# Mutating a minibinder against beta-hydroxyacyl-ACP dehydratase

Target sequence: MITVAEIKRMLPHRYPMLLVDRVTELVPGERASGLKAVTCNEPWYEGMPDTASEEDYHYPWTVLIESWCHVAGVLVTWDRPNPDVRSGKAMLLGGISDAEFHRPVVPGDVVEHHVRLARRVGETYVFEGESLVGKETALTIGRLTMTMRPASDLAAPPMSAPPTSAPPAAEPRVPGPSLPDPPVPDPL

Starting binder: KEEFILISISSDNGEDALKKALKFADENGIPVKERKTKNTKIYKSVDEKKLFEAILFGNYFLLLIKV

Predicted starting complex, target first:
């Protein structure tokens, strides 16, 4: 069991982008599992009107995947507690394949992320896994690729398809743990 | 195999990134449902076959697109 205080020594993410509450299993070099409790007080629900539908409370898929990626980040960085990111490496998302979305996640759900390292070639990591709510699958990820890069290599994030352009000279932050203190954004 | 683009950034250029993402949705005929508050803008596709999800929260921009 890795607590949120310990996770903060492994990952640079902070409120409101600290999206894993506990790591419940860690098998170095192989797999990790983590929990995210979803509540009605998440930032994505700010200003939710009294007339909101049940669908309006579906947890955003992009945020759920970010939460899953935080567990992947712990699997990669657990033996290097929150090092100062100003002189090290950051994780760059390379892509997602075969993602399936099986049921919505809503307030009151406790999400269990399961992340398995399928392959590592140098600084490139390939993950697979799923997110569960109880016995039900919410999200399946067939392949998610992340690469550790020196923070100085971070330009606009790569896009395999439009929008027609990324912001020039932006300091985008890529998914995954940012180990030196980067000027870049949080991971997925 | 299905491919997805996922972007997660924190920068002062989040509004520009959102504008580009919405232009992509428009150019590809992806109708979106908008929810907008003081600190949050959320856009979700209404057609599950054309997944598009964009969130701007403060300076955080998150995007998921099925390509």
């Amino acid at each position: 069991m890795i607590t949120v205080a310990e996770i903060k020594r492994m990952l640079p993410h902070r409120y409101p982008m600290l999206l894993v509450d506990r790591v419940t299993e860690l098998v170095p070099g192989e797999r990790a599992s983590g929990l995210k409790a979803v509540t009605c007080n998440e930032p994505w629900y700010e200003g939710m009107p009294d007339t909101a539908s049940e669908e309006d409370y579906h947890y955003p898929w992009t945020v759920l995947i970010e939460s899953w990626c935080h567990v992947a980040g712990v699997l990669v960085t657990w033996d290097r507690p929150n090092p100062d990111v100003r002189s090290g490496k950051a994780m760059l998302l390379g892509g997602i394949s075969d993602a399936e979305f099986h049921r919505p996640v809503v307030p009151g759900d406790v999400v269990e992320h399961h992340v398995r390292l399928a392959r590592r070639v140098g600084e490139t990591y390939v993950f697979e896994g799923e997110s569960l709510v109880g016995k039900e699958t919410a999200l399946t990820i067939g392949r998610l690729t992340m690469t550790m890069r020196p923070a100085s290599d971070l330009a606009a994030p790569p896009m395999s398809a439009p929008p027609t352009s990324a912001p020039p000279a932006a300091e985008p932050r890529v998914p995954g743990p940012s180990l030196p203190d980067p000027p870049v954004p949080d991971p997925l | 195999k299905e491919e997805f683009i996922l972007i997660s950034i924190s920068s002062d250029n989040g509004e520009d990134a959102l504008k580009k993402a919405l232009k992509f949705a428009d150019e590809n005929g992806i109708p979106v449902k908008e929810r907008k508050t003081k600190n949050t803008k959320i856009y979700k596709s209404v057609d599950e076959k054309k997944l598009f999800e964009a969130i701007l929260f403060g300076n955080y921009f998150l995007l998921l697109i099925k390509v």

All structures and binding effects described here are computed, and none has been measured.

## F to G at position 4, K to L at position 20

Predicted affinity falls relative to the starting binder, which remains the parent. In the binder's first strand, F4 packs against target I96, A99 and F101. Glycine keeps the backbone hydrogen bond to I96 but leaves this hydrophobic patch uncovered. That is the likelier cause, since binder position 20, in the helix, has little contact to lose.

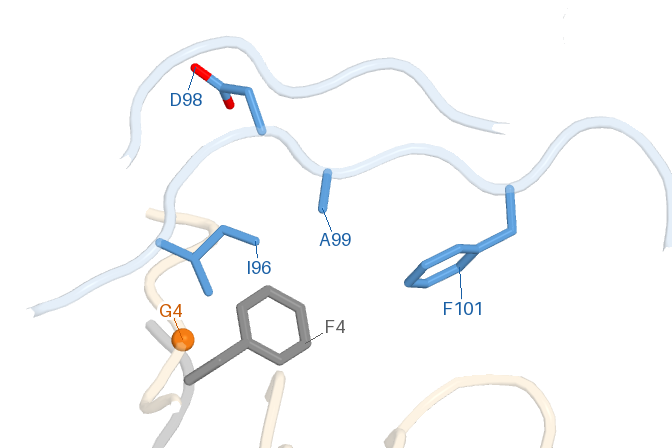
F to G at position 4, with the old side chain gray, the new one orange and target I96, A99 and F101 blue. The close-ups each come from a single predicted structure, whose polar contacts are dashed; a bond that most other predictions lack is treated as absent in the text.

## F to Y at position 57, L to Y at position 63

Predicted affinity is essentially unchanged, and the parent stays. In the binder's fourth strand, Y57 lies against target P16 and P43 as phenylalanine does, consistent with either ring suiting these prolines. Binder position 63 only grazes target T62 in both designs.

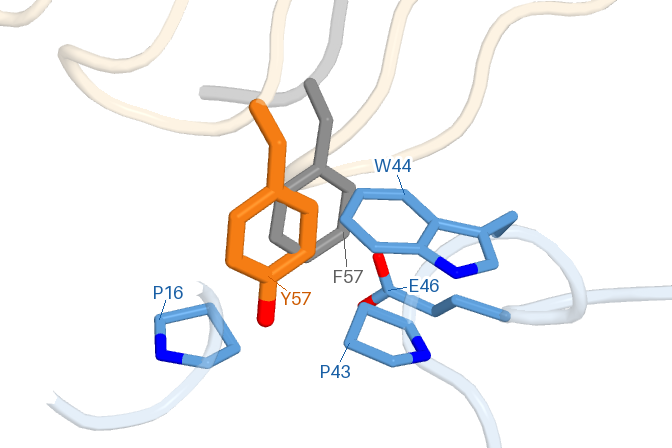
F to Y at position 57, near target P16 and P43.

## F to L at position 24, L to F at position 63

This mutant is computed to be neutral and is set aside. Binder position 24, in the helix, makes no lasting target contact, and position 63, in the fifth strand, remains peripheral.

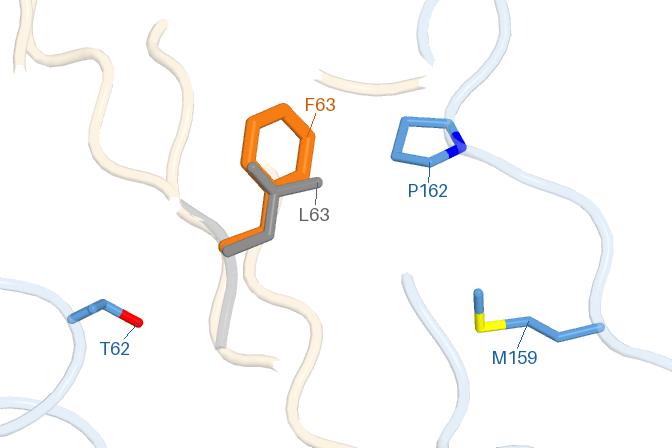
L to F at position 63, with target T62, M159 and P162.

## E to R at position 2, E to F at position 53

The mutant is predicted to bind more weakly and is dropped. In the binder's fourth strand, E53 hydrogen-bonds to the backbone of target W61 and T62. Phenylalanine still packs against target P60 and T62 but cannot accept those bonds. Near the binder's N terminus, R2 keeps a backbone bond to target D98 and adds one to A99. Either mutation could be responsible.

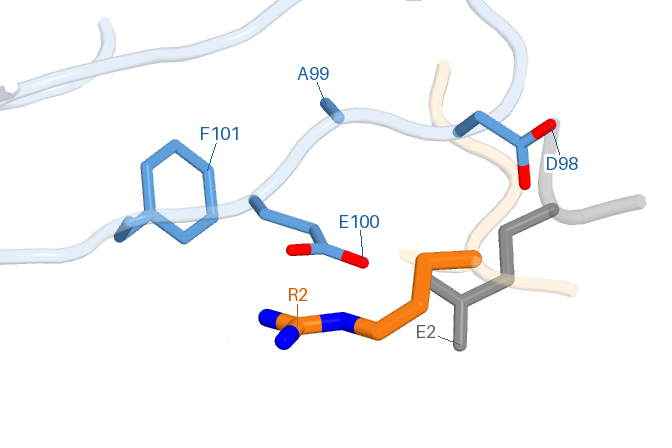
E to R at position 2, beside target D98 and A99.

## F to M at position 4, I to Y at position 9

Predicted affinity holds level, so the parent is kept. Binder M4 retains the backbone bond to target I96 and covers A99 and F101, suggesting that a flexible hydrophobic chain can replace the ring. Further along the strand, Y9 loses isoleucine's packing against target P185.

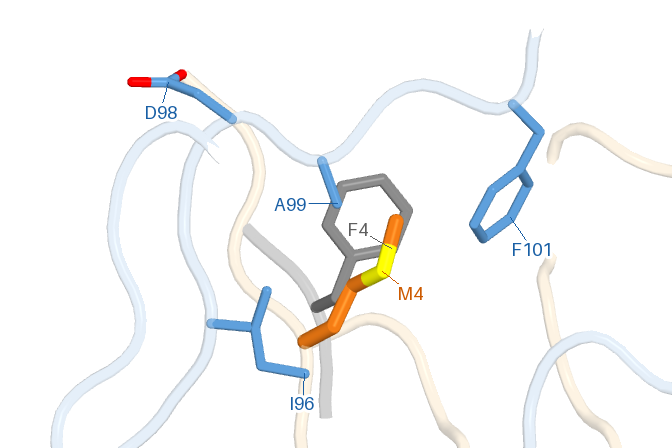
F to M at position 4, with target I96, A99 and F101.

## L to F at position 6, N to K at position 13

Predicted affinity rises, and this mutant becomes the parent. In the binder's first strand, L6 sits against target T62, I65, L93 and I96. Phenylalanine keeps these contacts and also reaches E66, plausibly filling the largely hydrophobic space between helix and strand more completely. Binder loop position 13 has no stable contact before or after, which points to F6, although neither mutation is tried alone.

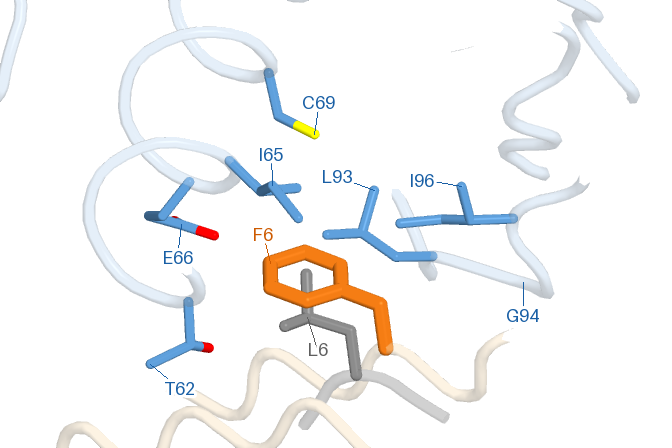
L to F at position 6, among target T62, I65, E66, L93 and I96.

## I to W at position 42, L to N at position 62

The pair is computed to be strongly unfavorable and is discarded. In the parent, third-strand I42 rests on target W44, and fifth-strand L62 contacts target M17, T62, V63 and E66. The mutant cannot be placed reliably, so its contacts are unknown. Tryptophan may be too bulky, or asparagine too polar for leucine's site.

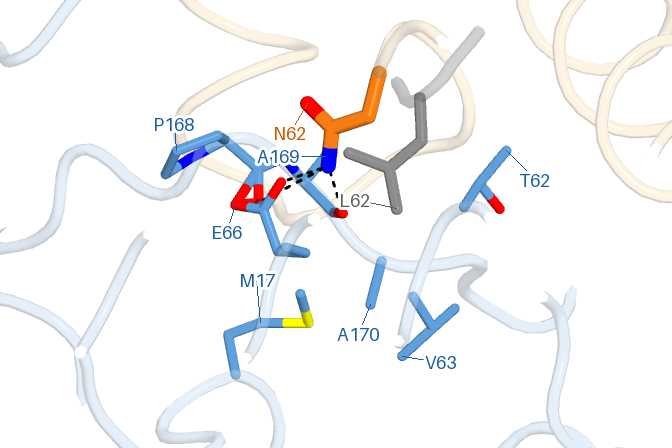
L to N at position 62, with target M17, T62, V63 and E66.

## E to Y at position 53, F to Y at position 57

Predicted affinity barely moves, and the parent stands. Binder Y53 packs against target P60 and T62 without glutamate's bonds to the target backbone, so those bonds appear dispensable in this combination. Binder Y57 touches target P43 as well as P16, which may offset the loss.

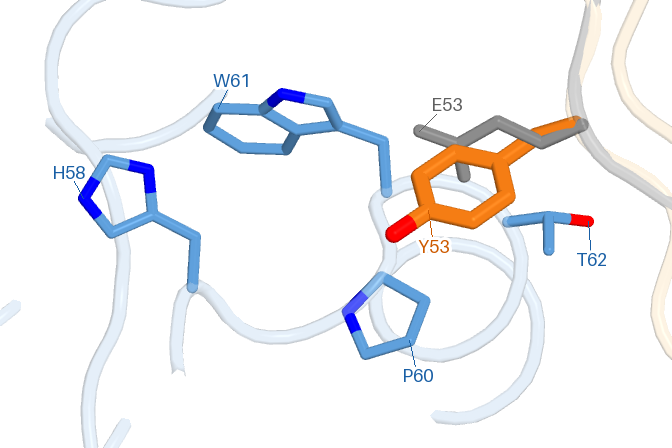
E to Y at position 53, near target P60, W61 and T62, with the old binder overlaid on the new pose.

## R to F at position 35, N to D at position 39

Predicted affinity falls sharply, and neither mutation is kept. From the binder's second strand, R35 hydrogen-bonds to the backbone of target W44 and E46, which phenylalanine cannot do. Binder loop residue N39 bonds to target E46, whereas aspartate puts a negative charge beside it. Binder T37 also loses its bond to E46, so much of this polar network comes apart.

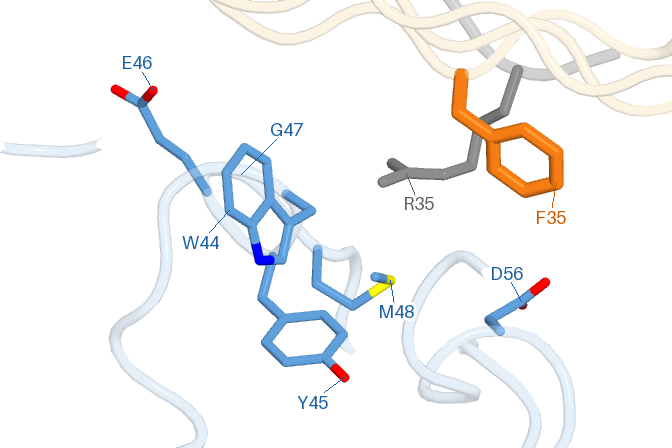
R to F at position 35, with target W44, E46 and M48.

## K to F at position 44, E to A at position 53

This mutant has lower predicted affinity and is not carried forward. Alanine gives up binder E53's hydrogen bonds and its packing against target P60 and W61. In the third strand, binder F44 replaces a marginally contacting lysine and meets P185 in the target's proline-rich tail. That new contact apparently does not compensate.

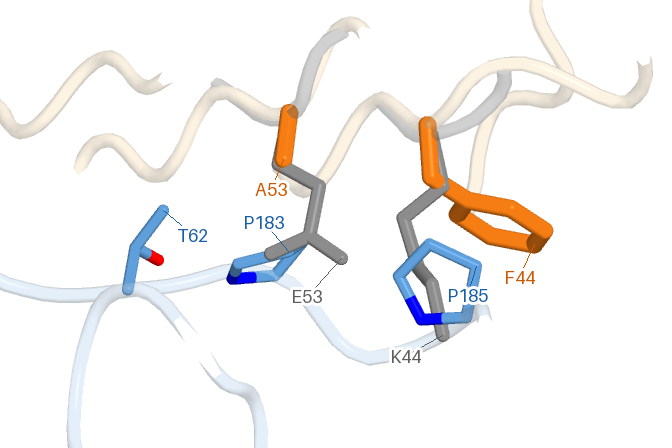
E to A at position 53 and K to F at position 44, with target T62, P183 and P185 and the old binder overlaid on the new pose.

## F to L at position 4, N to D at position 39

Predicted affinity is about the same, leaving the parent in place. Binder L4 packs against target I96, S97 and A99, though the backbone bond to I96 is lost. Binder D39 again sits near the like-charged target E46. Its tolerance here suggests that losing R35 drives much of the earlier sharp fall.

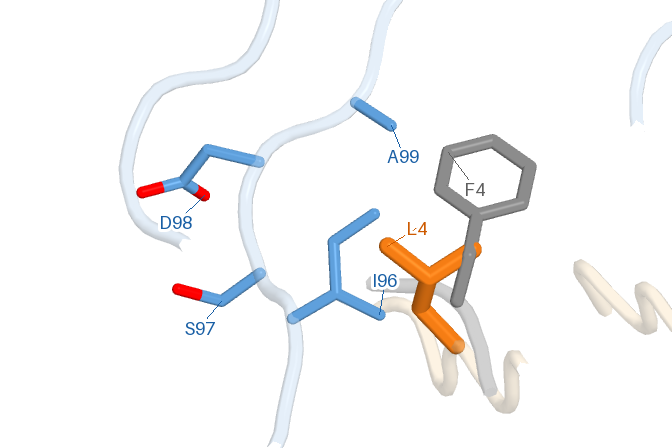
F to L at position 4, beside target I96, S97 and A99, with the old binder overlaid on the new pose.

## K to N at position 38, E to H at position 53

The mutant is predicted to bind more weakly, and the parent is retained. Binder H53 touches target W61 and T62 but loses the bonds to their backbone and the contact with P60. Binder loop residue K38 only brushes target E46, so position 53 is the likelier cause. The contacts do not fully explain why the tyrosine mutant fares better.

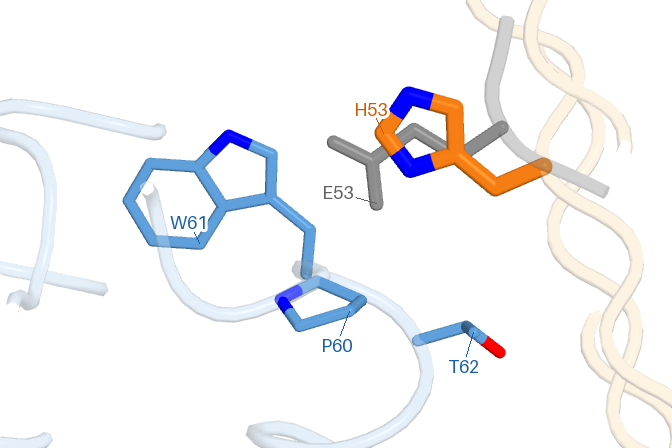
E to H at position 53, with target P60, W61 and T62.

## F to Y at position 24, T to S at position 37

Predicted affinity is higher, and both mutations pass into a new parent. Binder S37 keeps threonine's contacts with target E46 and adds a hydrogen bond to its backbone. Binder N39 gains a further bond to E46, and T40 gains one to the backbone of target P43. Removing a methyl group may let the loop settle closer. Binder Y24 stays off the interface, though an indirect contribution remains possible.

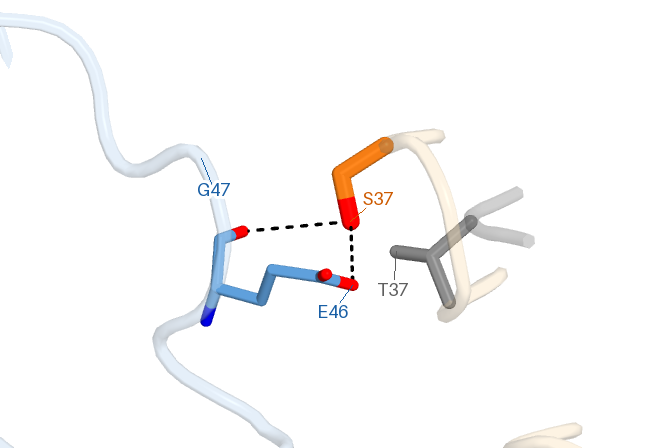
T to S at position 37, beside target E46 and G47.

## I to V at position 9, R to H at position 35

The pair is computed to be neutral and is not adopted. Binder H35 loses the bond to target W44 but still bonds to the backbone of E46 and packs against M48, which may be enough. Binder V9 picks up a contact with P183 in the target's tail.

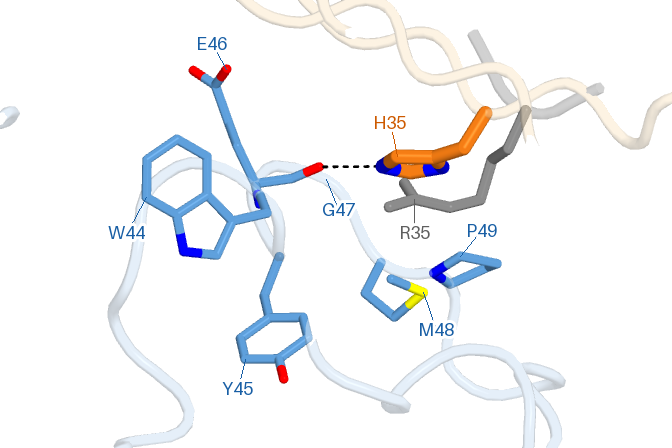
R to H at position 35, with target W44, E46 and M48.

## I to T at position 5, R to N at position 35

Predicted affinity falls, so the parent stays. Binder N35 holds none of arginine's contacts with target W44, E46 and M48. Asparagine can donate hydrogen bonds but is probably too short here. Binder position 5 makes no persistent contact, although a polar threonine could affect the first strand itself.

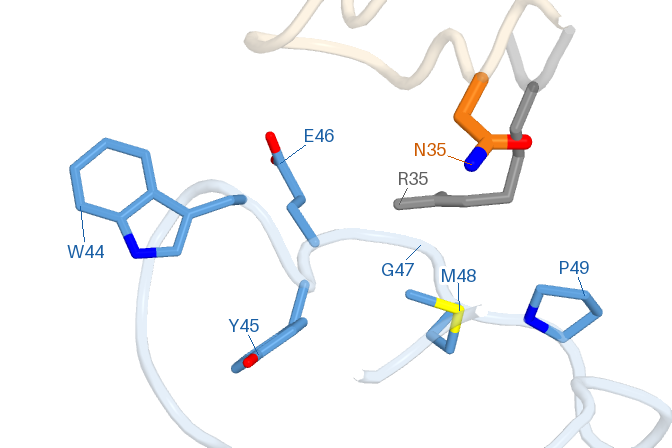
R to N at position 35, near target W44, E46 and M48.

## S to T at position 8, K to V at position 33

Predicted affinity shows no clear change, and the parent is kept. In the binder's first strand, T8 preserves serine's hydrogen bond to target E66 and adds packing. Second-strand V33 removes the salt bridge to target D56, suggesting that this bridge contributes little or that T8 makes up for it.

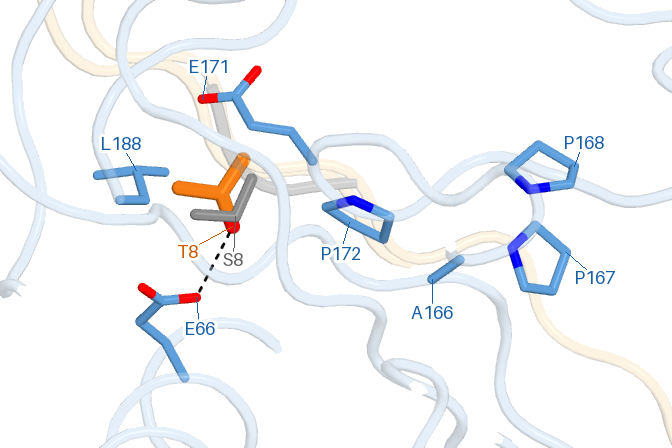
S to T at position 8, beside target E66.

## The resulting binder

The best design is predicted to bind far more tightly than the start, with a confidently modelled interface. It carries L to F at position 6, N to K at position 13, F to Y at position 24 and T to S at position 37.

Final sequence: KEEFIFISISSDKGEDALKKALKYADENGIPVKERKSKNTKIYKSVDEKKLFEAILFGNYFLLLIKV

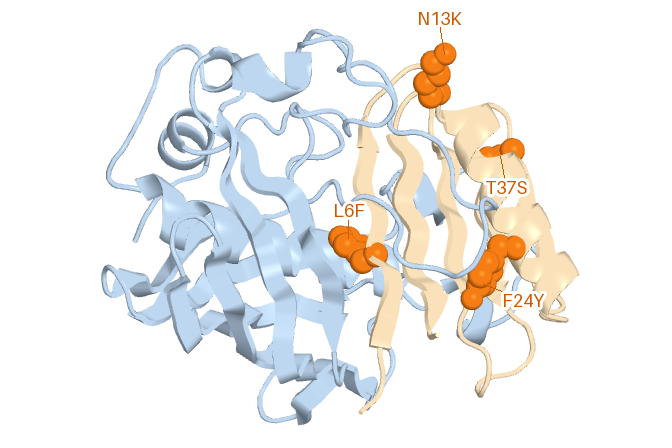
The final complex, with the target pale blue, the binder pale orange and side chains that differ from the start as orange spheres.

## What the predictions favor

Because mutations come in pairs, individual preferences are inferred. The predictions favor a binder strand running alongside target I96 to D98, with a sizeable hydrophobic residue at position 4 (F, M or L rather than G) and phenylalanine at position 6 against target I65, L93 and I96.

Around target W44 and E46, they favor hydrogen-bond donors that fit: arginine or histidine at binder position 35, rather than phenylalanine or asparagine, and serine at 37. At binder position 53, glutamate suits the backbone of target W61 and T62. Tyrosine is tolerated there alongside Y57, while mutants with F, A or H have lower predicted affinity.

Either F or Y suits binder position 57 against the target's prolines. Binder I42 and L62 are best left hydrophobic and at their present size, since their joint replacement by W and N is computed to be strongly unfavorable.